User: The target is a thioredoxin family protein from Bacillaceae.

Target sequence: MIELQPKQWTEFTKQHGVHYVYFYTPLCGTCQLATKMLKVVGEALDVNIFSCNLNFIPEKARQYEIESVPCLTIWRDGTIIEKIYAFHSVQHLYEIIKRYE

Starting binder: NEIQRIGRQVQRVIDRLARQFNGTLIAFFRFFNTFLLQNARDPNDVREFLRFLRRIAGAEDEEGVFEELLEVKRRIGRRIKARQ

Predicted starting complex, target first:
């Protein structure tokens, strides 16, 4: 899982194809489990999932209308095409991400 | 077939481990067994996971077990991808 630093966002939004960004904060209790689920899914599908700590870049929550954490976003060609707030199970997340792979 | 037979052995071991480990970790074990039954072509990949589960039986460090699970998944996952 690769943490997006504030300075990396400009280049990230220019990339083509499908990308995954997970929004979280360190003090979010439910984020600890969400992080583990996404690590498990990322290893199973051999995909890189980027992470964004909203304590460091809170303006991204407003810019991309991230209403709560944890939140997994799926991007295509620099635009969010899906937001997931419900982390029901590792199998559920696996099936969602697999659709784009 | 042999993969299905070993997969049933894995399920029985996971059921025993459910008395020892928290429900989150057990759910990750079950997910990976399902993943192997759907994707593995070599029974040795499923045997490796079975050996892992037997090795961590009785372990007290659940965070350590989770990190070992990620490593086992990475190693097995690479082999599955290489055969595709």
């Amino acid at each position: 899982m690769i943490e997006l630093q504030p300075k990396q966002w400009t280049e990230f939004t220019k990339q083509h194809g499908v990308h995954y960004v997970y929004f979280y904060t360190p003090l979010c209790g439910t984020c600890q489990l969400a992080t583990k689920m996404l690590k498990v899914v990322g290893e199973a599908l051999d995909v890189n999932i980027f992470s964004c700590n909203l304590n460091f870049i809170p303006e991204k929550a407003r810019q991309y209308e991230i209403e709560s954490v944890p939140c997994l976003t799926i991007w295509r060609d620099g635009t969010i095409i899906e937001k997931i707030y419900a982390f029901h199970s590792v199998q559920h997340l696996y099936e969602i991400i697999k659709r784009y792979e | 077939n042999e993969i299905q037979r070993i997969g049933r052995q894995v399920q029985r071991v996971i059921d025993r481990l459910a008395r020892q480990f928290n429900g989150t970790l057990i759910a990750f074990f079950r997910f990976f067994n399902t993943f192997l039954l759907q994707n593995a072509r070599d029974p040795n990949d499923v045997r490796e996971f079975l050996r892992f589960l037997r090795r961590i039986a009785g372990a007290e460090d659940e965070e350590g077990v989770f990190e070992e699970l990620l490593e086992v998944k990475r190693r097995i996952g690479r082999r599955i991808k290489a055969r595709q």

Model: Every structure and binding effect discussed here is predicted by computation rather than measured.

User: With F28D, E63S and L70A, would the binder be expected to hold the target more firmly?

Model: No, far less firmly, and no reliable bound structure is predicted. In the starting binder, F28 on helix 2 rests against target K36, M37, V40 and V90. On helix 4, E63 forms a salt bridge with target K36, and L70 lies against target K39, V40 and E43. Losing nonpolar bulk and a charge pair is plausibly costly, though this trial cannot divide the blame.

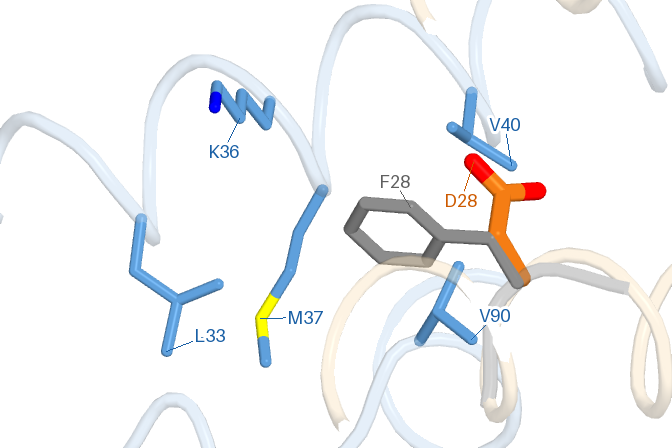
F28D near target K36, M37, V40 and V90, overlaid on the earlier pose, with the old side chain gray, the new one orange and target residues blue. Only one of the repeated predictions is pictured each time, with dashes for its possible hydrogen bonds; a bond that most other predictions lack is treated as absent in the text.

User: Does R30E raise, lower or preserve predicted binding?

Model: It lowers it. Neither arginine nor glutamate at this helix 2 position keeps in contact with the target, so the contacts do not explain the drop. The starting design remains the running best.

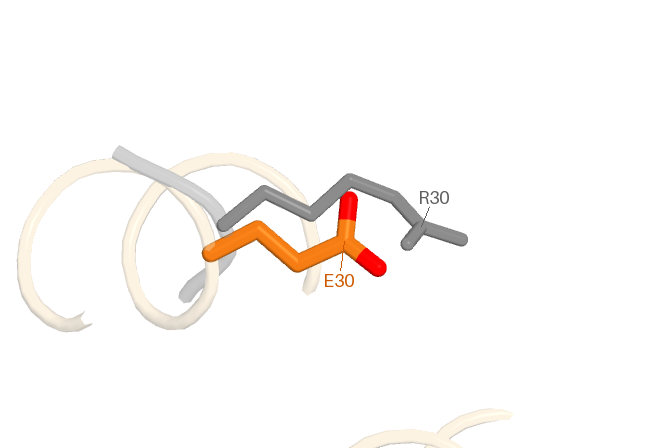
R30E, with no target residue near enough to draw.

User: Is the variant with N1S, G23D and Q38E predicted to improve on the running best?

Model: Yes, an improvement, and all three mutations carry forward. Binder position 1 is in a loop, and 23 and 38 are on helix 2. None touches the target consistently before or after, so the gain has no evident source at the interface.

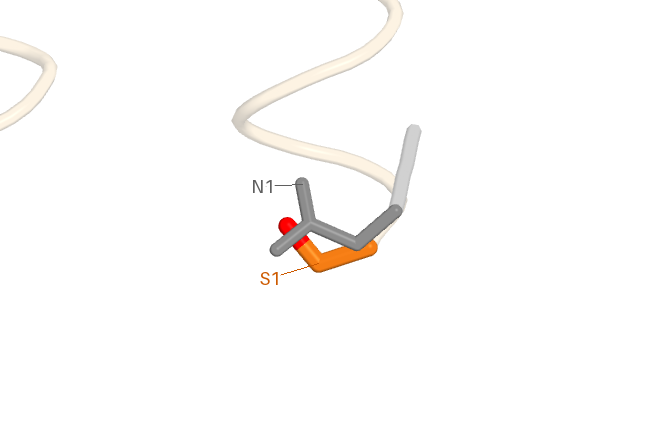
N1S, with no target residue within drawing range.

User: Do F35M and K73H make the binder less sticky in the predictions?

Model: No, stickier, and this becomes the running best. On helix 2, M35 meets target A44 and Y94, as the phenylalanine did. On helix 4, K73 lay against target V40 and E43, whereas H73 lies against E43 and A44. The gain comes even though binder N39 loses a hydrogen bond to target Y94, and binder K81 loses its packing and backbone hydrogen bond with target D46. Either mutation could be responsible.

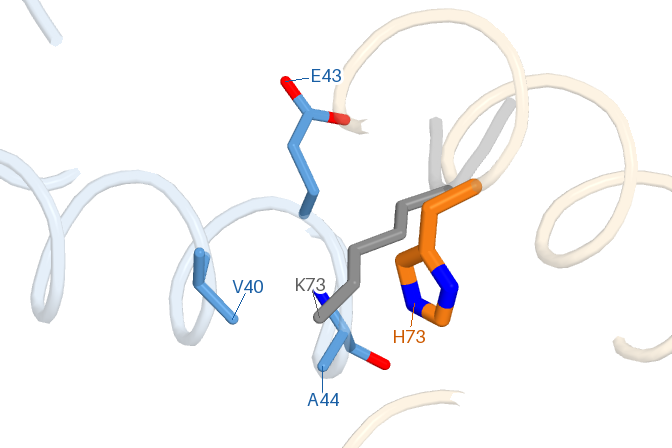
K73H beside target V40, E43 and A44.

User: Is the K81E variant expected to be a poorer binder than the running best?

Model: Yes, much poorer. Binder K81, near the end of helix 4, still forms a salt bridge with D46 in a target loop. Glutamate puts a negative charge beside that aspartate, probably turning attraction into repulsion. K81 stays.

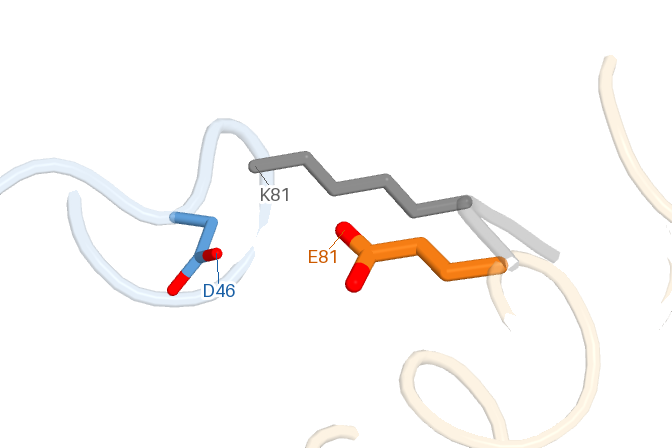
K81E beside target D46.

User: Would F28Y together with F31W give a firmer predicted grip?

Model: No, a far weaker one, with no trustworthy placement on the target. Binder F31, a turn along helix 2 from F28, nestles among target V40, A44, V90, Q91 and Y94, so both rings cover largely nonpolar surface. An added hydroxyl and a larger ring may fit badly there, but their effects are not separated here.

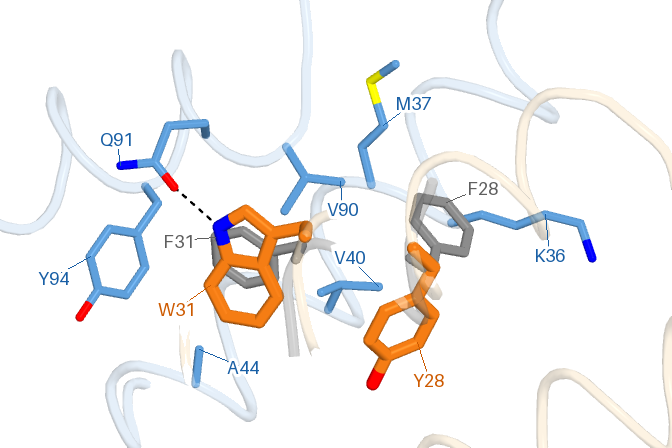
F31W and F28Y with target K36, M37, V40, A44, V90, Q91 and Y94.

User: What does L70T do to computed binding: raise, lower or preserve it?

Model: It lowers it sharply. Leucine spans target K39, V40 and E43, while threonine only grazes K39. The shorter, more polar side chain apparently cannot cover the valine and the carbon stems of its charged neighbors. Binder K81 regains packing against target D46, but that does not compensate.

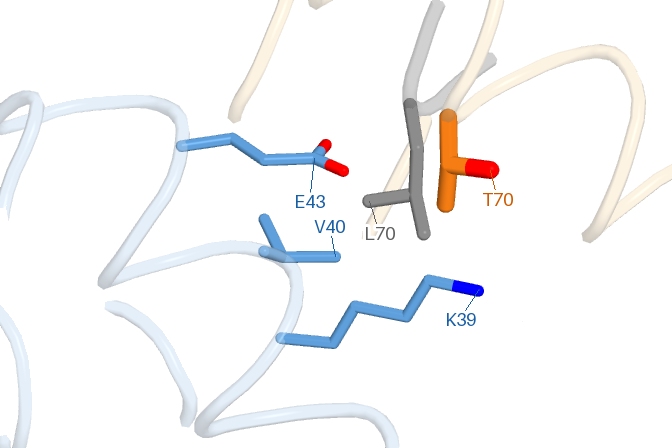
L70T with target K39, V40 and E43.

User: Do T24V, M35F and L70A together come out as a predicted improvement?

Model: No, a large step backward, and the binding arrangement becomes uncertain. In the running best, T24 on helix 2 touches target L33, and M35 touches target A44 and Y94. Phenylalanine at 35 was compatible with binding in the starting model, and L70T suggests that shortening L70 is costly. L70A is therefore the likeliest cause, though it is not isolated.

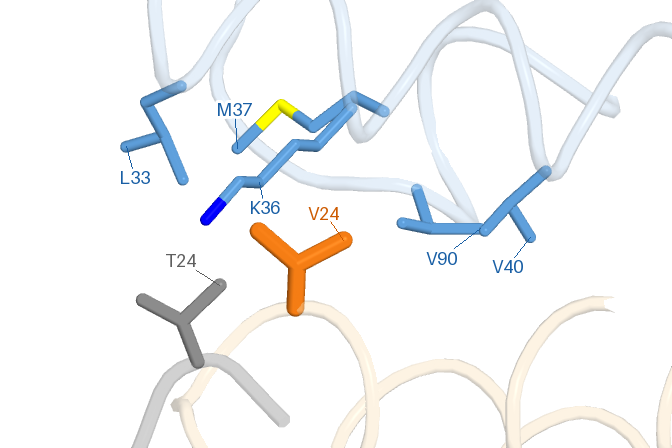
T24V with target L33, K36, M37, V40 and V90.

User: With F31I and E67Q, is the binder modelled as less sticky?

Model: Yes, far less sticky, with no dependable bound arrangement. Binder E67 on helix 4 only brushes target K39, whereas F31 reaches across from target V40 and A44 to Y94. I suspect isoleucine cannot fill in for the broad, flat ring, although the lost charge at 67 may also matter.

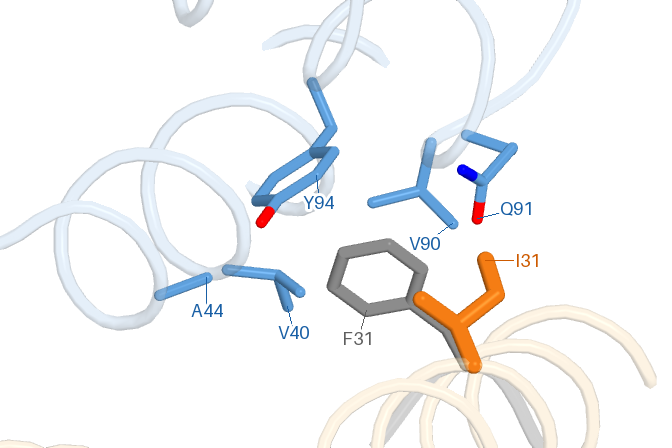
F31I overlaid on the earlier pose, with target V40, A44, V90, Q91 and Y94.

User: Does K81R give a poorer predicted binder than the running best?

Model: No, a better one, and R81 is kept. Arginine preserves the salt bridge with target D46 and also packs against that residue. Its broad guanidinium group probably offers more contact surface while retaining the charge that K81E reversed.

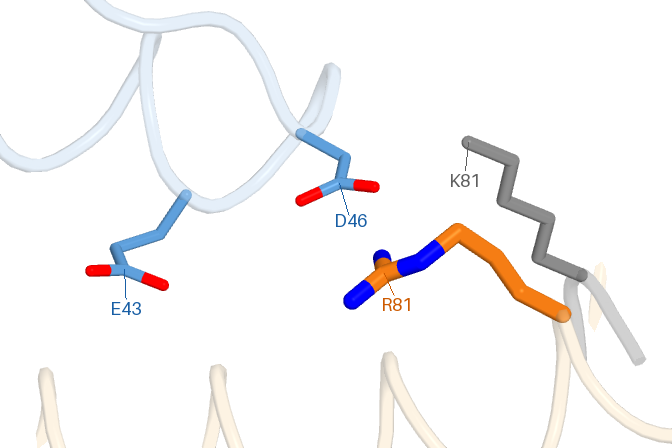
K81R with target E43 and D46.

User: Would F28Y alone be expected to tighten the binder's hold?

Model: No, it loosens it. Tyrosine still meets target K36, V40 and V90 but loses M37, perhaps because the ring shifts to accommodate its hydroxyl. The drop is smaller than when F31W accompanied it, which suggests that tryptophan added harm, although the running best has changed since then.

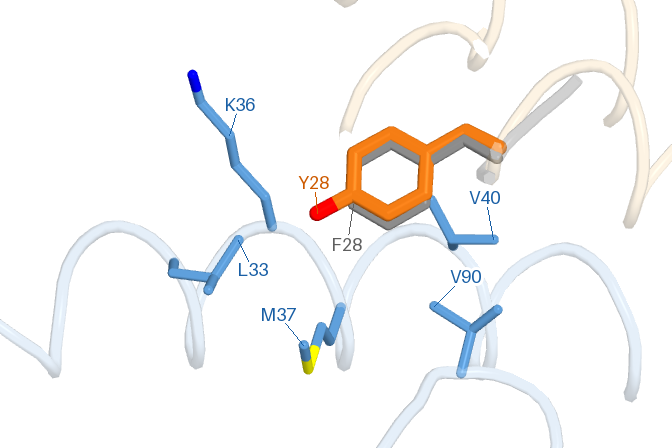
F28Y with target L33, K36, M37, V40 and V90.

User: Is R74K predicted to raise, lower or preserve binding?

Model: It roughly preserves it. R74 on helix 4 both leans on target E43 and forms a salt bridge with it, while lysine keeps only the packing. That bridge therefore seems to add little. With no gain, R74 stays.

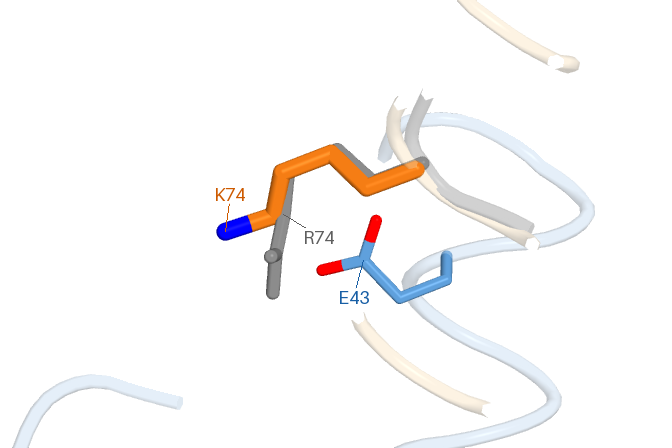
R74K beside target E43.

User: Is L70N a predicted improvement on the running best?

Model: No, a major step backward. Leucine here rests on target K39 and V40, but asparagine scarcely reaches V40. Binder H73 picks up contact with that valine without rescuing the result. As with threonine, a small polar side chain seems a poor substitute for leucine's hydrocarbon surface.

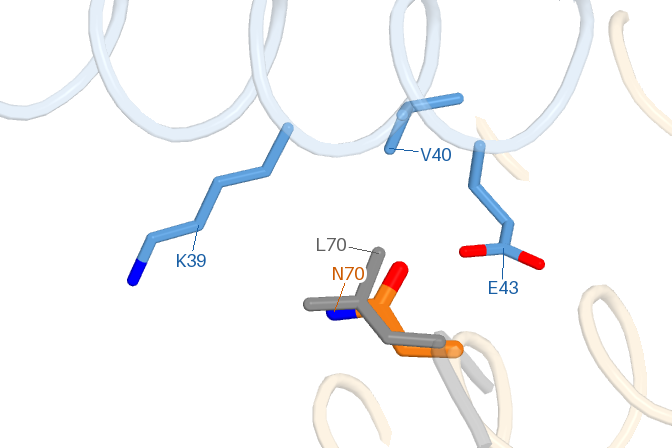
L70N with target K39, V40 and E43.

User: Do E63Q, R74M and R81G reduce the computed stickiness?

Model: Yes, greatly, and the prediction cannot place the binder with confidence. These mutations remove the charges on helix 4 that pair with target K36, E43 and D46, respectively. Glycine also eliminates side-chain packing at 81 and may destabilize the helix. No single cause can be picked out.

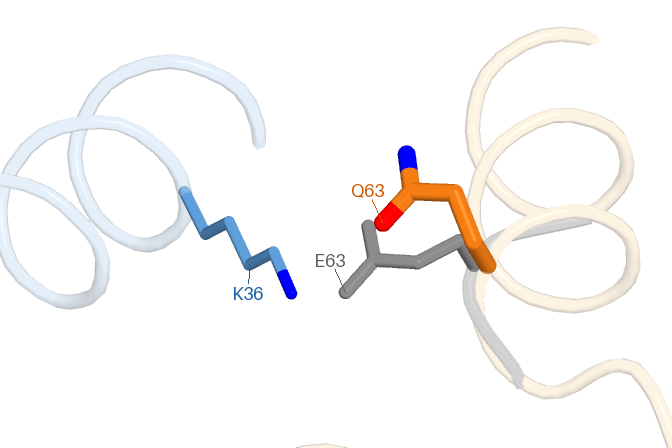
E63Q overlaid on the earlier pose, with target K36.

User: Is the H73I variant a poorer binder in the predictions?

Model: No, it is better, and it becomes the running best. Histidine was touching only target A44. Isoleucine contacts both A44 and E43, and binder L70 also regains contact with target E43. A branched nonpolar side chain seems to fit well against alanine's methyl group and glutamate's carbon stem.

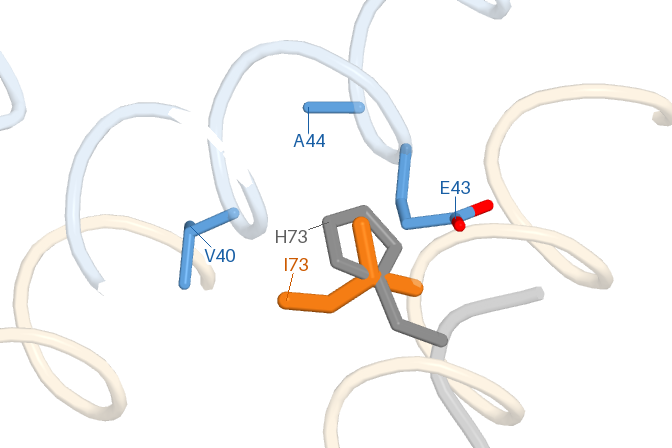
H73I with target V40, E43 and A44.

User: Would F31V with N39F be predicted to hold the target more firmly?

Model: No, much less firmly. Valine keeps target V90, Q91 and Y94 but misses V40 and A44. Binder N39 on helix 2 only skimmed target Y94 and K98, and phenylalanine there makes no lasting contact. Binder T24 also loses target L33. The missing ring at 31 is the likelier cause, though both positions change.

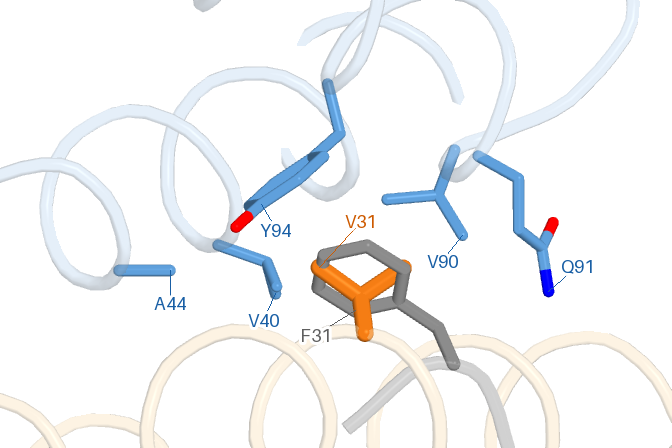
F31V with target V40, A44, V90, Q91 and Y94.

User: Do E38Y, E63M and R74Q raise, lower or preserve expected binding?

Model: They roughly preserve it and are not adopted. Binder position 38 stays clear of the target. M63 trades the salt bridge with target K36 for a faint touch, while Q74 keeps packing on target E43 and adds a hydrogen bond. Binder R81 gains a salt bridge with target E101, but binder T24, F66 and L70 lose target L33, K39 and E43, respectively. Gains and losses may cancel, yet the charges at 63 and 74 appear replaceable.

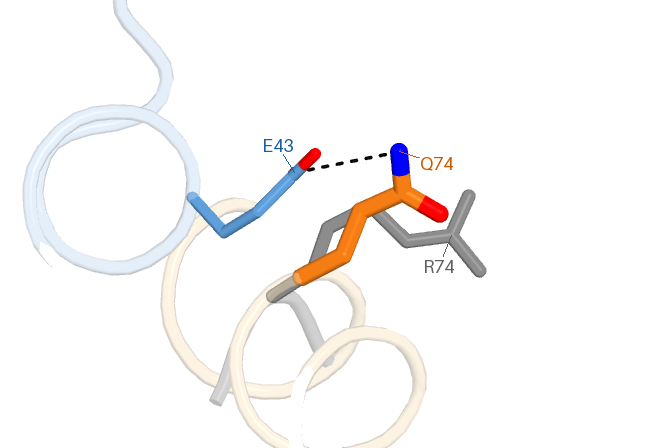
R74Q beside target E43.

User: Are R78L and R81L together predicted to improve on the running best?

Model: No, they come out roughly equal, so both arginines stay. In the running best, both form salt bridges from helix 4 to target D46. R81 also packs against target L45 and D46 and hydrogen bonds to the backbone of target A44. The leucines give up those polar bonds, but L78 rests on D46, and L81 on L45 and D46. Nonpolar contact apparently can stand in for charge pairing here.

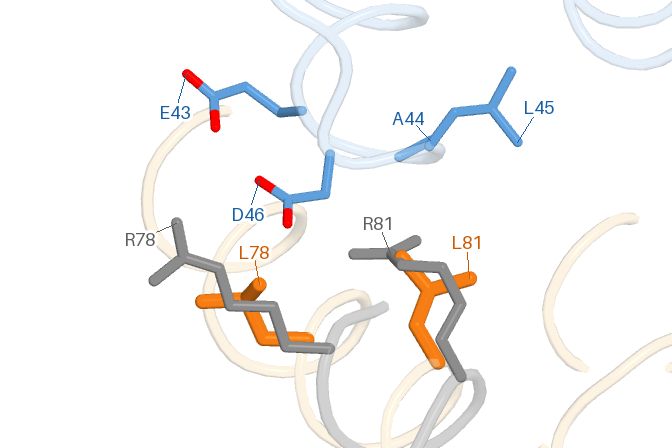
R81L and R78L with target E43, A44, L45 and D46.

User: Which design is best overall, and what does this target want?

Model: The best carries N1S, G23D, F35M, Q38E, K73I and K81R. It is predicted to bind far better than the start, with a confidently modelled interface.

Final binder: SEIQRIGRQVQRVIDRLARQFNDTLIAFFRFFNTMLLENARDPNDVREFLRFLRRIAGAEDEEGVFEELLEVIRRIGRRIRARQ

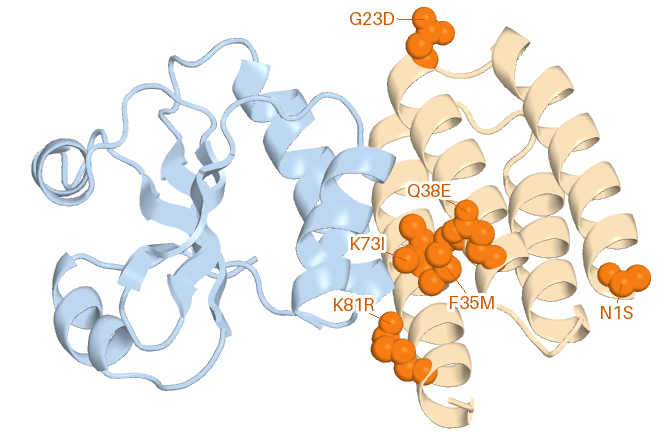
The final complex, with the target pale blue, the binder pale orange and side chains that differ from the start as orange spheres.

The predictions favor a nonpolar core around target V40 and V90, supplied by binder F28, F31 and L70, with F66 alongside. They prefer phenylalanine to tyrosine at 28 and leucine to small polar residues at 70. Every variant replacing F31 fares much worse, though each carries another mutation. Isoleucine suits position 73, against target E43 and A44, and methionine works at 35, against target Y94.

The charged edge looks more forgiving. Arginine is favored over lysine at binder position 81, beside target D46, although leucines at 78 and 81 do about as well as the arginines. The salt bridges from 63 and 74 appear negotiable. The predictions argue against a negative charge facing target D46, shrinking or adding polarity to the core, and stripping charges and packing from helix 4 at the same time.